The target is a betaproteobacterial protein containing a barstar (barnase inhibitor) domain. Its binding site is mostly helical and rich in acidic side chains, with some hydrophobic and basic ones among them.

Target sequence: MRTESPMKNAIHSFKTESTLTLDLKGVRSKKALMEALGTSLKLPKHYGQNWDAFADCVMDADWAKAAGYTVLVLDSAAAQKRFGEDWDTLTDILEEACDWWGERDKAFHVVMA

Starting antibody Fv: VH: QVQLQESGPGLVKPSETLSLTCTVSGFIVSLEKWHWVRQAPGKGLEWLGVISGKGVTTYNTPFTSRLTISVDTSKNQFSLKLSSVTAADTAVYYCARYDFMAFDHWGQGTLVTVSS VL: EIVLTQSPDFQSVTPKEKVTITCRASQSVRYGLHWYQQKPDQSPKLLIKHISTLVSGIPSRFSGSGSGTDFTLTINSLEAEDAATYYCQQTKSLPFTFGQGTKLEIK

Folding the sequences together gives this model.
Amino acid sequence: MRTESPMKNAIHSFKTESTLTLDLKGVRSKKALMEALGTSLKLPKHYGQNWDAFADCVMDADWAKAAGYTVLVLDSAAAQKRFGEDWDTLTDILEEACDWWGERDKAFHVVMA
Amino acid sequence: QVQLQESGPGLVKPSETLSLTCTVSGFIVSLEKWHWVRQAPGKGLEWLGVISGKGVTTYNTPFTSRLTISVDTSKNQFSLKLSSVTAADTAVYYCARYDFMAFDHWGQGTLVTVSS
Amino acid sequence: EIVLTQSPDFQSVTPKEKVTITCRASQSVRYGLHWYQQKPDQSPKLLIKHISTLVSGIPSRFSGSGSGTDFTLTINSLEAEDAATYYCQQTKSLPFTFGQGTKLEIK
Repeated sequence: MRTESPMKNAIHSFKTESTLTLDLKGVRSKKALMEALGTSLKLPKHYGQNWDAFADCVMDADWAKAAGYTVLVLDSAAAQKRFGEDWDTLTDILEEACDWWGERDKAFHVVMA
Repeated sequence: QVQLQESGPGLVKPSETLSLTCTVSGFIVSLEKWHWVRQAPGKGLEWLGVISGKGVTTYNTPFTSRLTISVDTSKNQFSLKLSSVTAADTAVYYCARYDFMAFDHWGQGTLVTVSS
Repeated sequence: EIVLTQSPDFQSVTPKEKVTITCRASQSVRYGLHWYQQKPDQSPKLLIKHISTLVSGIPSRFSGSGSGTDFTLTINSLEAEDAATYYCQQTKSLPFTFGQGTKLEIK
């Protein structure tokens, strides 16, 4: 992860239609992580609880009906330490989703908190 | 019906510009990322570059001075131009779609021969 | 640039046997490792994406495994139609790179 300069204290606005919260506090296993993704991001019933299924769901027009999304990831520093390679995979997919929706002119922001 | 189809001259003279077009059906070209890959006869696959539907390009290092990739949204096409060609540029050229880190659709390939 | 080295370069194999092809990356490519099949005079065909995910329509005798820098494509019970050249590819980092290829022939 690149270290960024500290942001100035300010009001930040993403002006997206939908805000989804992924709270990883207390999420301690890969199974729990896969369940939290499904629940927090409101993934469809056919979500198969694996990385490919997650990627398919978040890069699917039938899932992304709102004009834009902000995904807030809570407890992210602790989750990064806790999950290791699974955290890297999660962030890879979220970065791909940001790019994928950007190509389609849909706002898709991920905030690590 | 998804289809990628390369087209262009099969013979190009040395020092001239190789020019190819990939015609896309089943996808909207401005919504995807598009790659060019080539394969010299009897050799392996060589990645050349990428263009996003919004026109942002990245080229493989050996080709940065000679390669131009462009997109034409009105025709649902993207194109490759390689200048100052030599016999080393003789290859089958493929266009491909990037979908979540993998190339899931490829054109049939077109052989371009660089010869006097 | 990430270099992918496949092994072996060439293998002649009896039908029904198990075939293993390896791909070693010069640095970690994790989720960004894929396998393609190329038959003579055809374009490459995606077989396995993201290390181990079998693409729809690909026979279940194909499987992928590995992590980090060491990856394996396995063909369980080889069929005559599997004679082809196989390539691994990394898409973790630009420039994207392919392995040098492994040619399989049927005895």

Antibody residues carry H: or L: for the heavy or light chain and are numbered sequentially along each chain. Residues without a prefix belong to the target. Each variant is built on, and compared with, the working design, meaning the best so far. All structures and binding effects are computed rather than measured, and may be mistaken.

## Variant 1

What is the predicted effect of H:Leu31Arg with H:Tyr98Lys on binding?

Result: Unfavourable; predicted binding suffers. In the starting design, H:Leu31 in CDR-H1 rests against Arg104 and hydrogen-bonds to it through the backbone, while H:Tyr98 in CDR-H3 engages Glu96. The variant cannot be placed reliably on the target. An arginine beside Arg104 may be repelled, but either swap could be responsible.

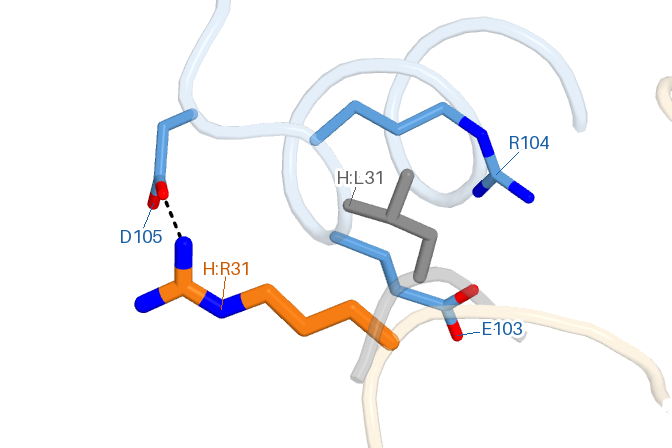
H:Leu31Arg near Glu103, Arg104 and Asp105, with the old side chain gray, the new one orange and target residues blue. Each close-up shows one of several predicted models, with close polar atoms joined by dashes; some don't hold up in repeat predictions, and the text doesn't count them.

## Variant 2

Does H:Glu32Ala with H:Lys54Arg strengthen or weaken the complex?

Result: It is predicted to weaken it. H:Glu32 in CDR-H1 forms a salt bridge with Arg104, and H:Lys54 in CDR-H2 forms another with Asp105 while lying against Glu103. Alanine removes one charge and arginine reshapes the other. Without a dependable model of the complex, the cause stays open.

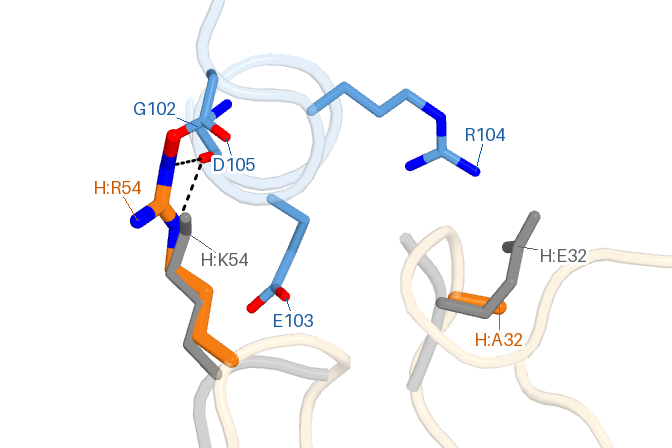
H:Lys54Arg and H:Glu32Ala beside Gly102, Glu103, Arg104 and Asp105.

## Variant 3

Is H:Leu31Gln with L:Tyr31His likely to strengthen binding?

Result: No, weaker binding is expected. L:Tyr31 in CDR-L1 sits against Trp51, Thr89 and Ile93 and hydrogen-bonds to Asp52, while H:Leu31 leans on Arg104. Both replacements are more polar and may pack less well, though their own contacts are uncertain.

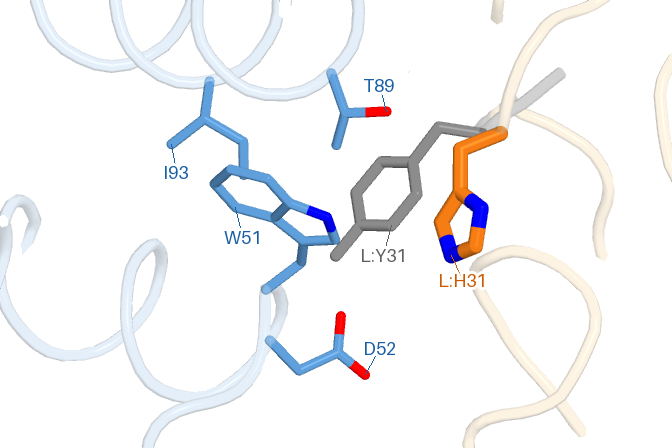
L:Tyr31His overlaid on the earlier pose, with Trp51, Asp52, Thr89 and Ile93.

## Variant 4

How is H:Phe100Pro expected to affect binding?

Result: Unfavourably; computed binding declines. H:Phe100 in CDR-H3 touches Ala55, Met59, Ile93 and Glu96, a largely hydrophobic patch. Proline restricts the backbone and lacks an amide hydrogen, so it may distort the loop, although no trustworthy structure emerges to show this.

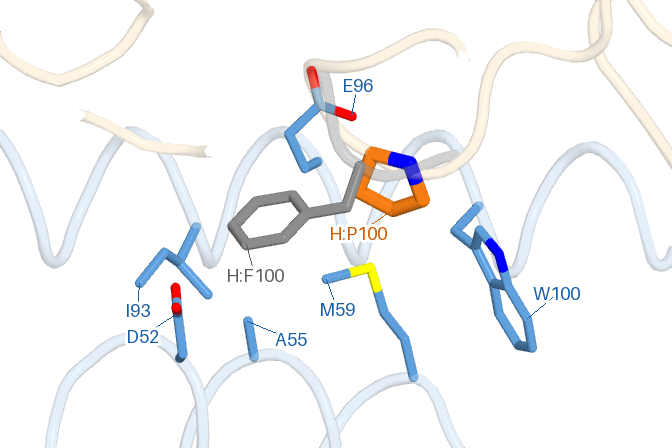
H:Phe100Pro on the earlier pose, with neighbours including Ala55, Met59, Ile93 and Glu96.

## Variant 5

Does H:Lys54Tyr with L:Thr53His tighten or loosen the complex?

Result: It loosens the modelled complex. Tyrosine lacks the charge that pairs H:Lys54 with Asp105. Histidine is bulkier than L:Thr53 in CDR-L2, which fits against Asp52 and hydrogen-bonds to it. Either contact may suffer, but the new arrangement is unresolved.

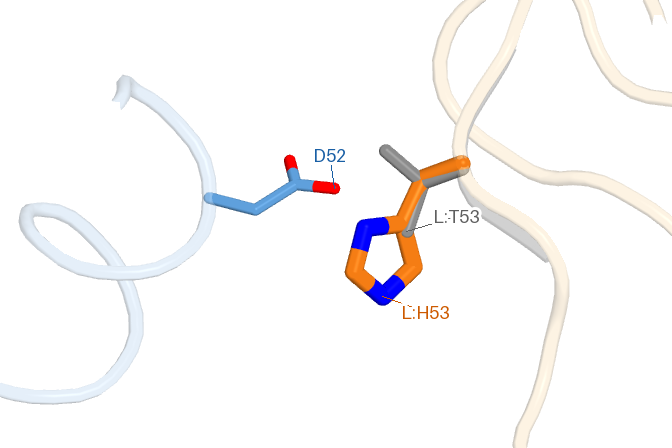
L:Thr53His beside Asp52, superimposed on the earlier pose.

## Variant 6

Is H:Ser30Asp with H:Phe100Ser likely to improve binding?

Result: No, the prediction is weaker binding. H:Ser30 in CDR-H1 only grazes Glu103, and aspartate there could bring two negative charges together. Serine at H:100 offers a small polar group to the patch around Ala55 and Met59. Both are plausible costs, with no reliable pose to check them against.

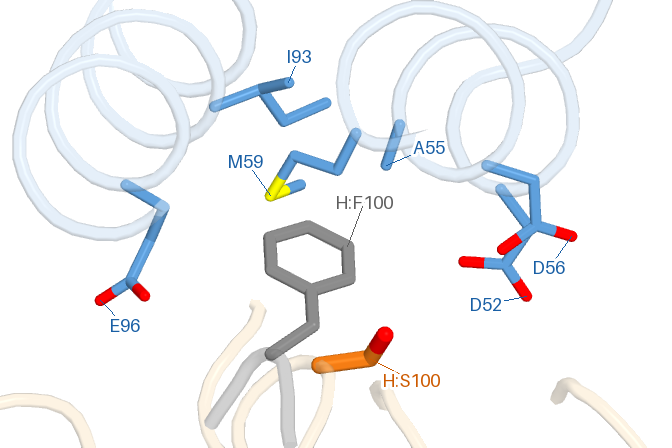
H:Phe100Ser laid onto the earlier pose, near residues including Ala55, Met59 and Ile93.

## Variant 7

What effect is H:Glu32Lys with H:Lys33Tyr predicted to have?

Result: An unfavourable one; modelled binding weakens. These CDR-H1 neighbours form salt bridges, H:Glu32 with Arg104 and H:Lys33 with Asp99. The swaps may set a positive charge against Arg104 and leave Asp99 without its partner. How this variant sits on the target is unclear.

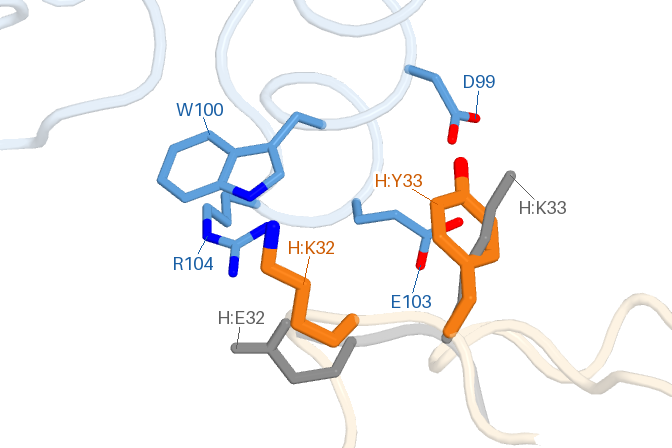
H:Glu32Lys and H:Lys33Tyr on the earlier pose, with Asp99, Trp100, Glu103 and Arg104.

## Variant 8

Does H:Ser52Arg with H:Gly53Arg strengthen or weaken the complex?

Result: It is expected to weaken it. In CDR-H2, H:Ser52 brushes Glu103 and the backbone of H:Gly53 hydrogen-bonds to it. Arginine complements that residue's charge, but two long side chains replacing two tiny residues may crowd or bend the loop. The modelling settles on no clear pose.

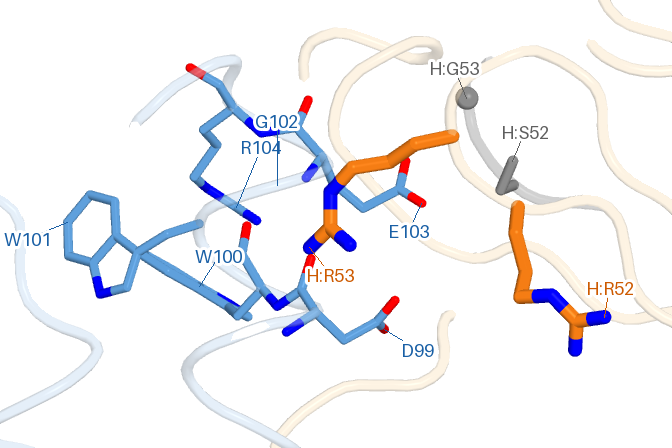
H:Gly53Arg and H:Ser52Arg overlaid on the earlier pose, along the stretch from Asp99 to Arg104.

## Variant 9

Is H:Tyr98His likely to strengthen binding?

Result: No, it is predicted to weaken it. H:Tyr98 lies against Glu96 and hydrogen-bonds to it. Histidine can also form hydrogen bonds, but it is shorter and may not reach. This is inferred from the tyrosine's contacts, since the variant's are uncertain.

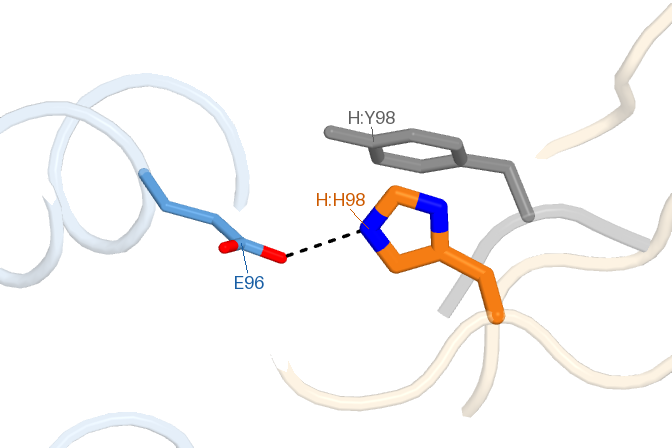
H:Tyr98His next to Glu96.

## Variant 10

What is the expected effect of H:Phe100Tyr on binding?

Result: Unfavourable; predicted binding drops. The swap adds just a hydroxyl to the ring that meets Ala55, Met59, Ile93 and Glu96. No convincing pose results, perhaps because this patch accommodates extra length or polarity poorly.

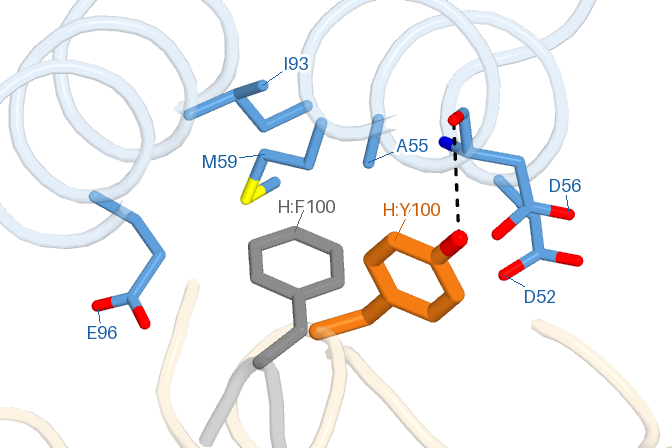
H:Phe100Tyr among Asp52, Ala55, Asp56, Met59, Ile93 and Glu96.

## Variant 11

Does H:Tyr98Trp make the complex stronger or weaker?

Result: Weaker, by prediction, so the starting antibody remains the working design. Tryptophan is aromatic too, but it is wider and holds its hydrogen-bond donor elsewhere. Its placement is in doubt, and like histidine it may miss the geometry that tyrosine achieves with Glu96.

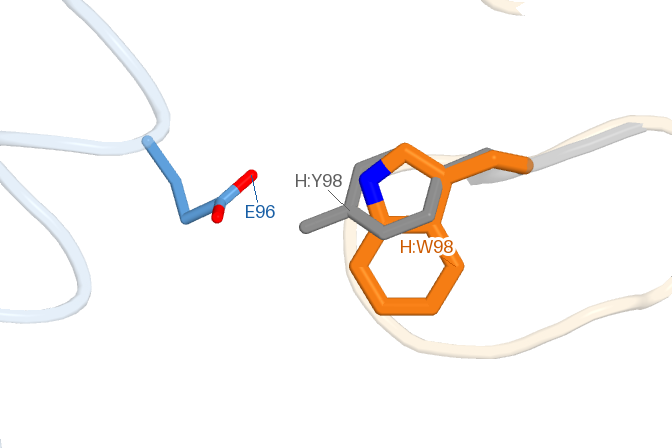
H:Tyr98Trp beside Glu96, superimposed on the earlier pose.

## Variant 12

Is H:Phe100Val with L:Tyr31Ile likely to strengthen binding?

Result: Yes, stronger binding is predicted, and both swaps enter the working design. H:Val100 keeps Ala55 and Met59 but lets go of Ile93 and Glu96. L:Ile31 keeps Trp51 and Ile93, giving up Thr89 and the hydrogen bonds to Asp52.

Elsewhere, H:Met101 now meets Ile93, H:Asp99 hydrogen-bonds to the target's Trp100, and H:Lys54 bonds to the backbone of Glu103. Compact, branched hydrophobic side chains may let the surrounding loops settle better while still covering the nonpolar patch. Neither swap is tested alone, so the gain belongs to the pair.

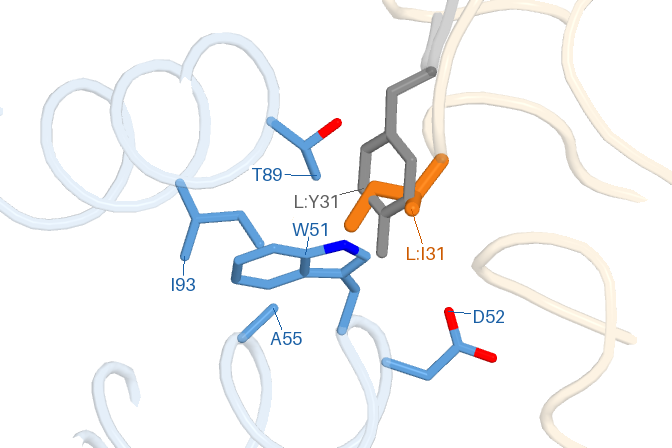
L:Tyr31Ile with Trp51, Asp52, Ala55, Thr89 and Ile93.

## Variant 13

How is L:His50Tyr predicted to affect binding?

Result: Very unfavourably; modelled binding falls sharply. L:His50 in CDR-L2 nestles against Asp52. The longer tyrosine may not fit beside that acidic residue, but the variant's pose is too uncertain to confirm a clash.

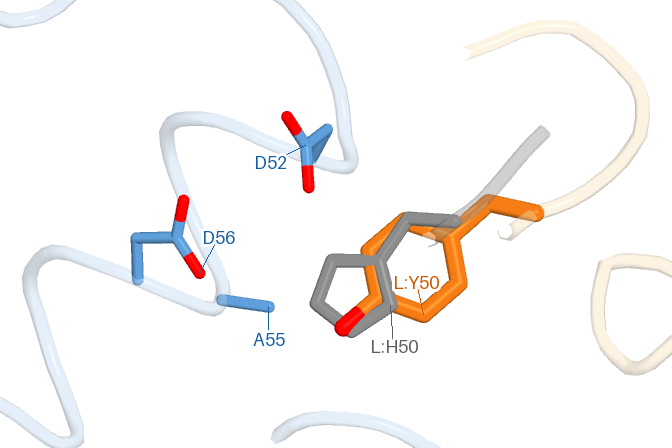
L:His50Tyr near Asp52, Ala55 and Asp56.

## Variant 14

Does H:Lys33Asn with L:Arg30His strengthen or weaken the complex?

Result: It greatly weakens the predicted complex. H:Lys33 pairs with Asp99 and touches Glu103, while L:Arg30 in CDR-L1 pairs with Asp92 and lies along Asp88 and Thr89. Both replacements are shorter and largely uncharged, and no dependable pose is found. Losing salt bridges to so acidic a surface is a likely cause, though each swap's share is unknown.

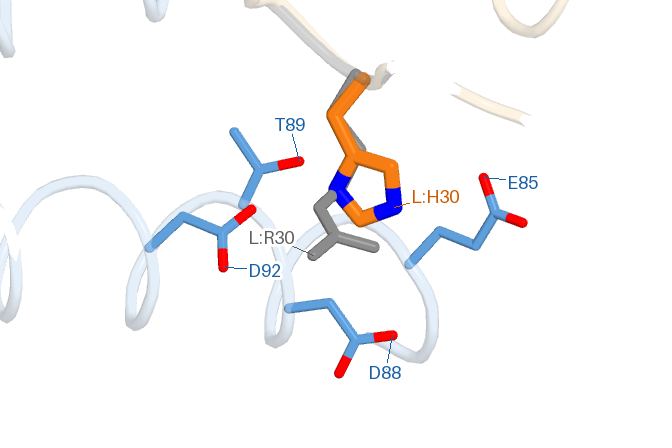
L:Arg30His on the earlier pose, with Glu85, Asp88, Thr89 and Asp92.

## Variant 15

Is H:Ser52Thr with H:Tyr98His likely to improve binding?

Result: No, much weaker binding is expected. Threonine adds a methyl group where H:Ser52 only skims Glu103, and histidine again replaces the tyrosine bonded to Glu96. The new contacts cannot be established. H:Tyr98His is a suspect, being unfavourable alone in the starting design, but H:Ser52Thr may contribute.

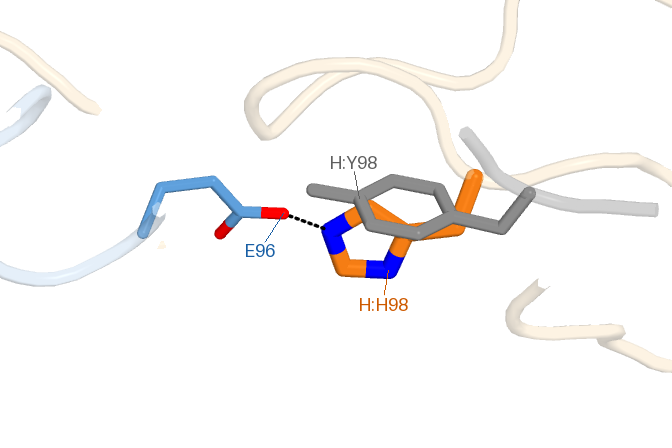
H:Tyr98His shown with Glu96.

## Variant 16

What is the predicted effect of H:Glu32Tyr on binding?

Result: Strongly favourable; computed binding improves greatly, and the swap joins the working design. The salt bridge from H:Glu32 to Arg104 gives way to a glancing tyrosine contact. H:Arg97 no longer sits close to the like-charged Arg104, and L:Ile31 now reaches Thr89. Meanwhile Glu103 loses its contact with H:Lys33 and its backbone hydrogen bond with H:Lys54.

Reduced repulsion at Arg104 may help, but the contacts do not fully explain so large a gain. A salt bridge seen in a model is not necessarily the best use of a position.

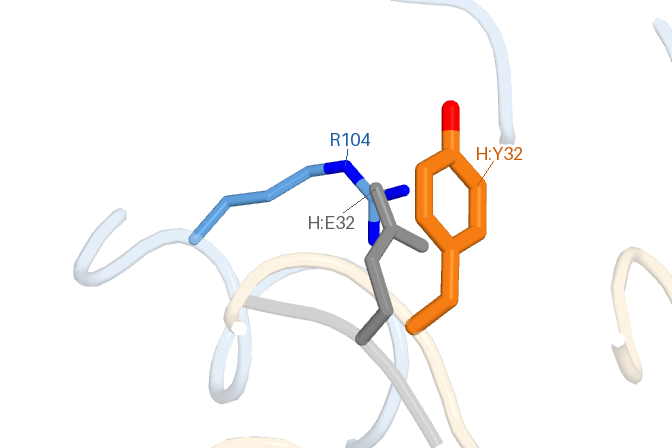
H:Glu32Tyr beside Arg104.

## Variant 17

Does L:Ser28Asp tighten or loosen the complex?

Result: It is predicted to loosen it. L:Ser28 in CDR-L1 hydrogen-bonds to Glu85, whereas aspartate puts a negative charge beside that carboxylate. L:Arg30 gains a salt bridge with Asp88 and packing against Asp92, but L:Ile31 loses Thr89. Trading a hydrogen bond for repulsion probably outweighs the gains.

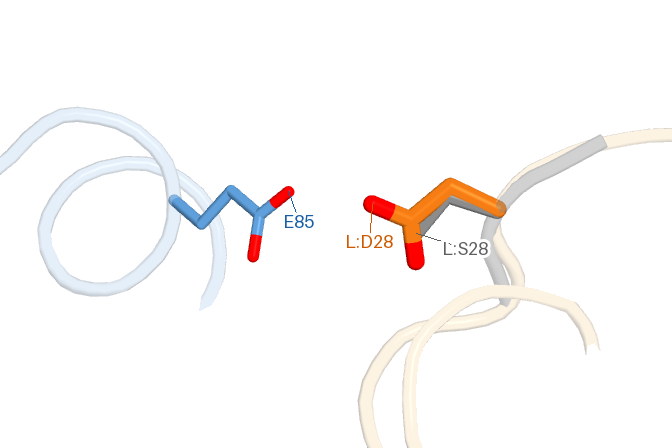
L:Ser28Asp next to Glu85.

## Variant 18

Is H:Val100Met with L:Arg30Lys likely to strengthen binding?

Result: No, predicted binding is far weaker. Methionine keeps the contact with Met59 but loses Ala55. Lysine retains the Asp92 salt bridge and the Asp88 contact, and rests on Asp92 instead of Thr89.

L:Ile31 leaves Trp51 and Ile93 and meets Asp92, L:Ser67 replaces L:Ser28 as the partner of Glu85, and H:Lys54 bonds to the backbone of Gly102. These seemingly conservative swaps appear together to shift the interface at the expense of hydrophobic packing.

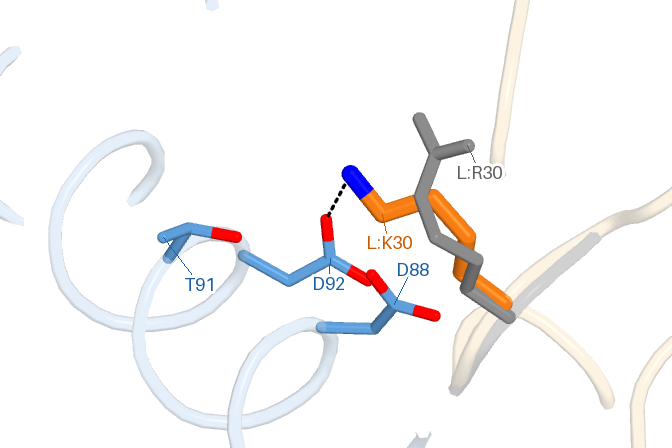
L:Arg30Lys with Asp88, Thr91 and Asp92, the earlier binder laid onto the new pose.

## What does this target want from a binder?

The best design overall carries H:Glu32Tyr, H:Phe100Val and L:Tyr31Ile. It is predicted to bind far better than the start, and its interface is modelled with confidence.

Final sequence: VH: QVQLQESGPGLVKPSETLSLTCTVSGFIVSLYKWHWVRQAPGKGLEWLGVISGKGVTTYNTPFTSRLTISVDTSKNQFSLKLSSVTAADTAVYYCARYDVMAFDHWGQGTLVTVSS VL: EIVLTQSPDFQSVTPKEKVTITCRASQSVRIGLHWYQQKPDQSPKLLIKHISTLVSGIPSRFSGSGSGTDFTLTINSLEAEDAATYYCQQTKSLPFTFGQGTKLEIK

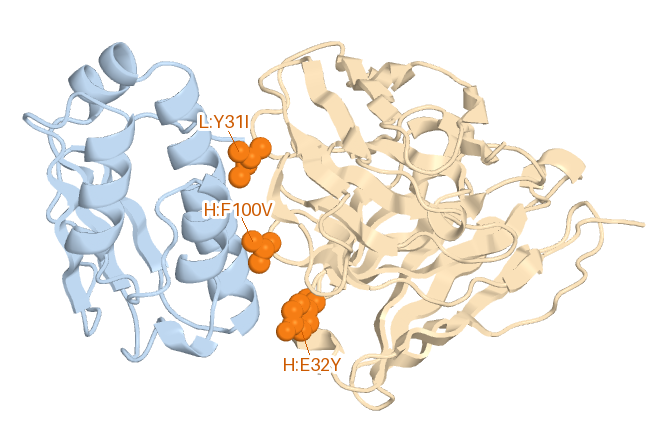
The whole final complex, with the target pale blue, the binder pale orange and the side chains that differ from the start as orange spheres.

The predictions favour compact hydrophobic side chains on the nonpolar patch, tested as a pair: valine at H:100 against Ala55 and Met59, and isoleucine at L:31 against Trp51, Thr89 and Ile93.

Around that patch, they favour long, positive side chains facing acids, with H:Lys33 at Asp99, H:Lys54 at Asp105, L:Arg30 at Asp92 and framework L:Lys49 at Asp56. Other acids take hydrogen bonds: Glu96 from H:Tyr98, Glu85 from L:Ser28, Asp52 from L:His50 and L:Thr53, and Glu103 from the backbone of H:Gly53. Beside Arg104, H:Leu31 supplies packing, and tyrosine is preferred to glutamate at H:32.

Single swaps argue against proline or tyrosine at H:100, histidine or tryptophan at H:98, tyrosine at L:50 and aspartate at L:28. Paired swaps suggest, less firmly, avoiding new positive charge near Arg104, bulky residues at H:52 and H:53, and the loss of the basic side chains that meet the target's aspartates.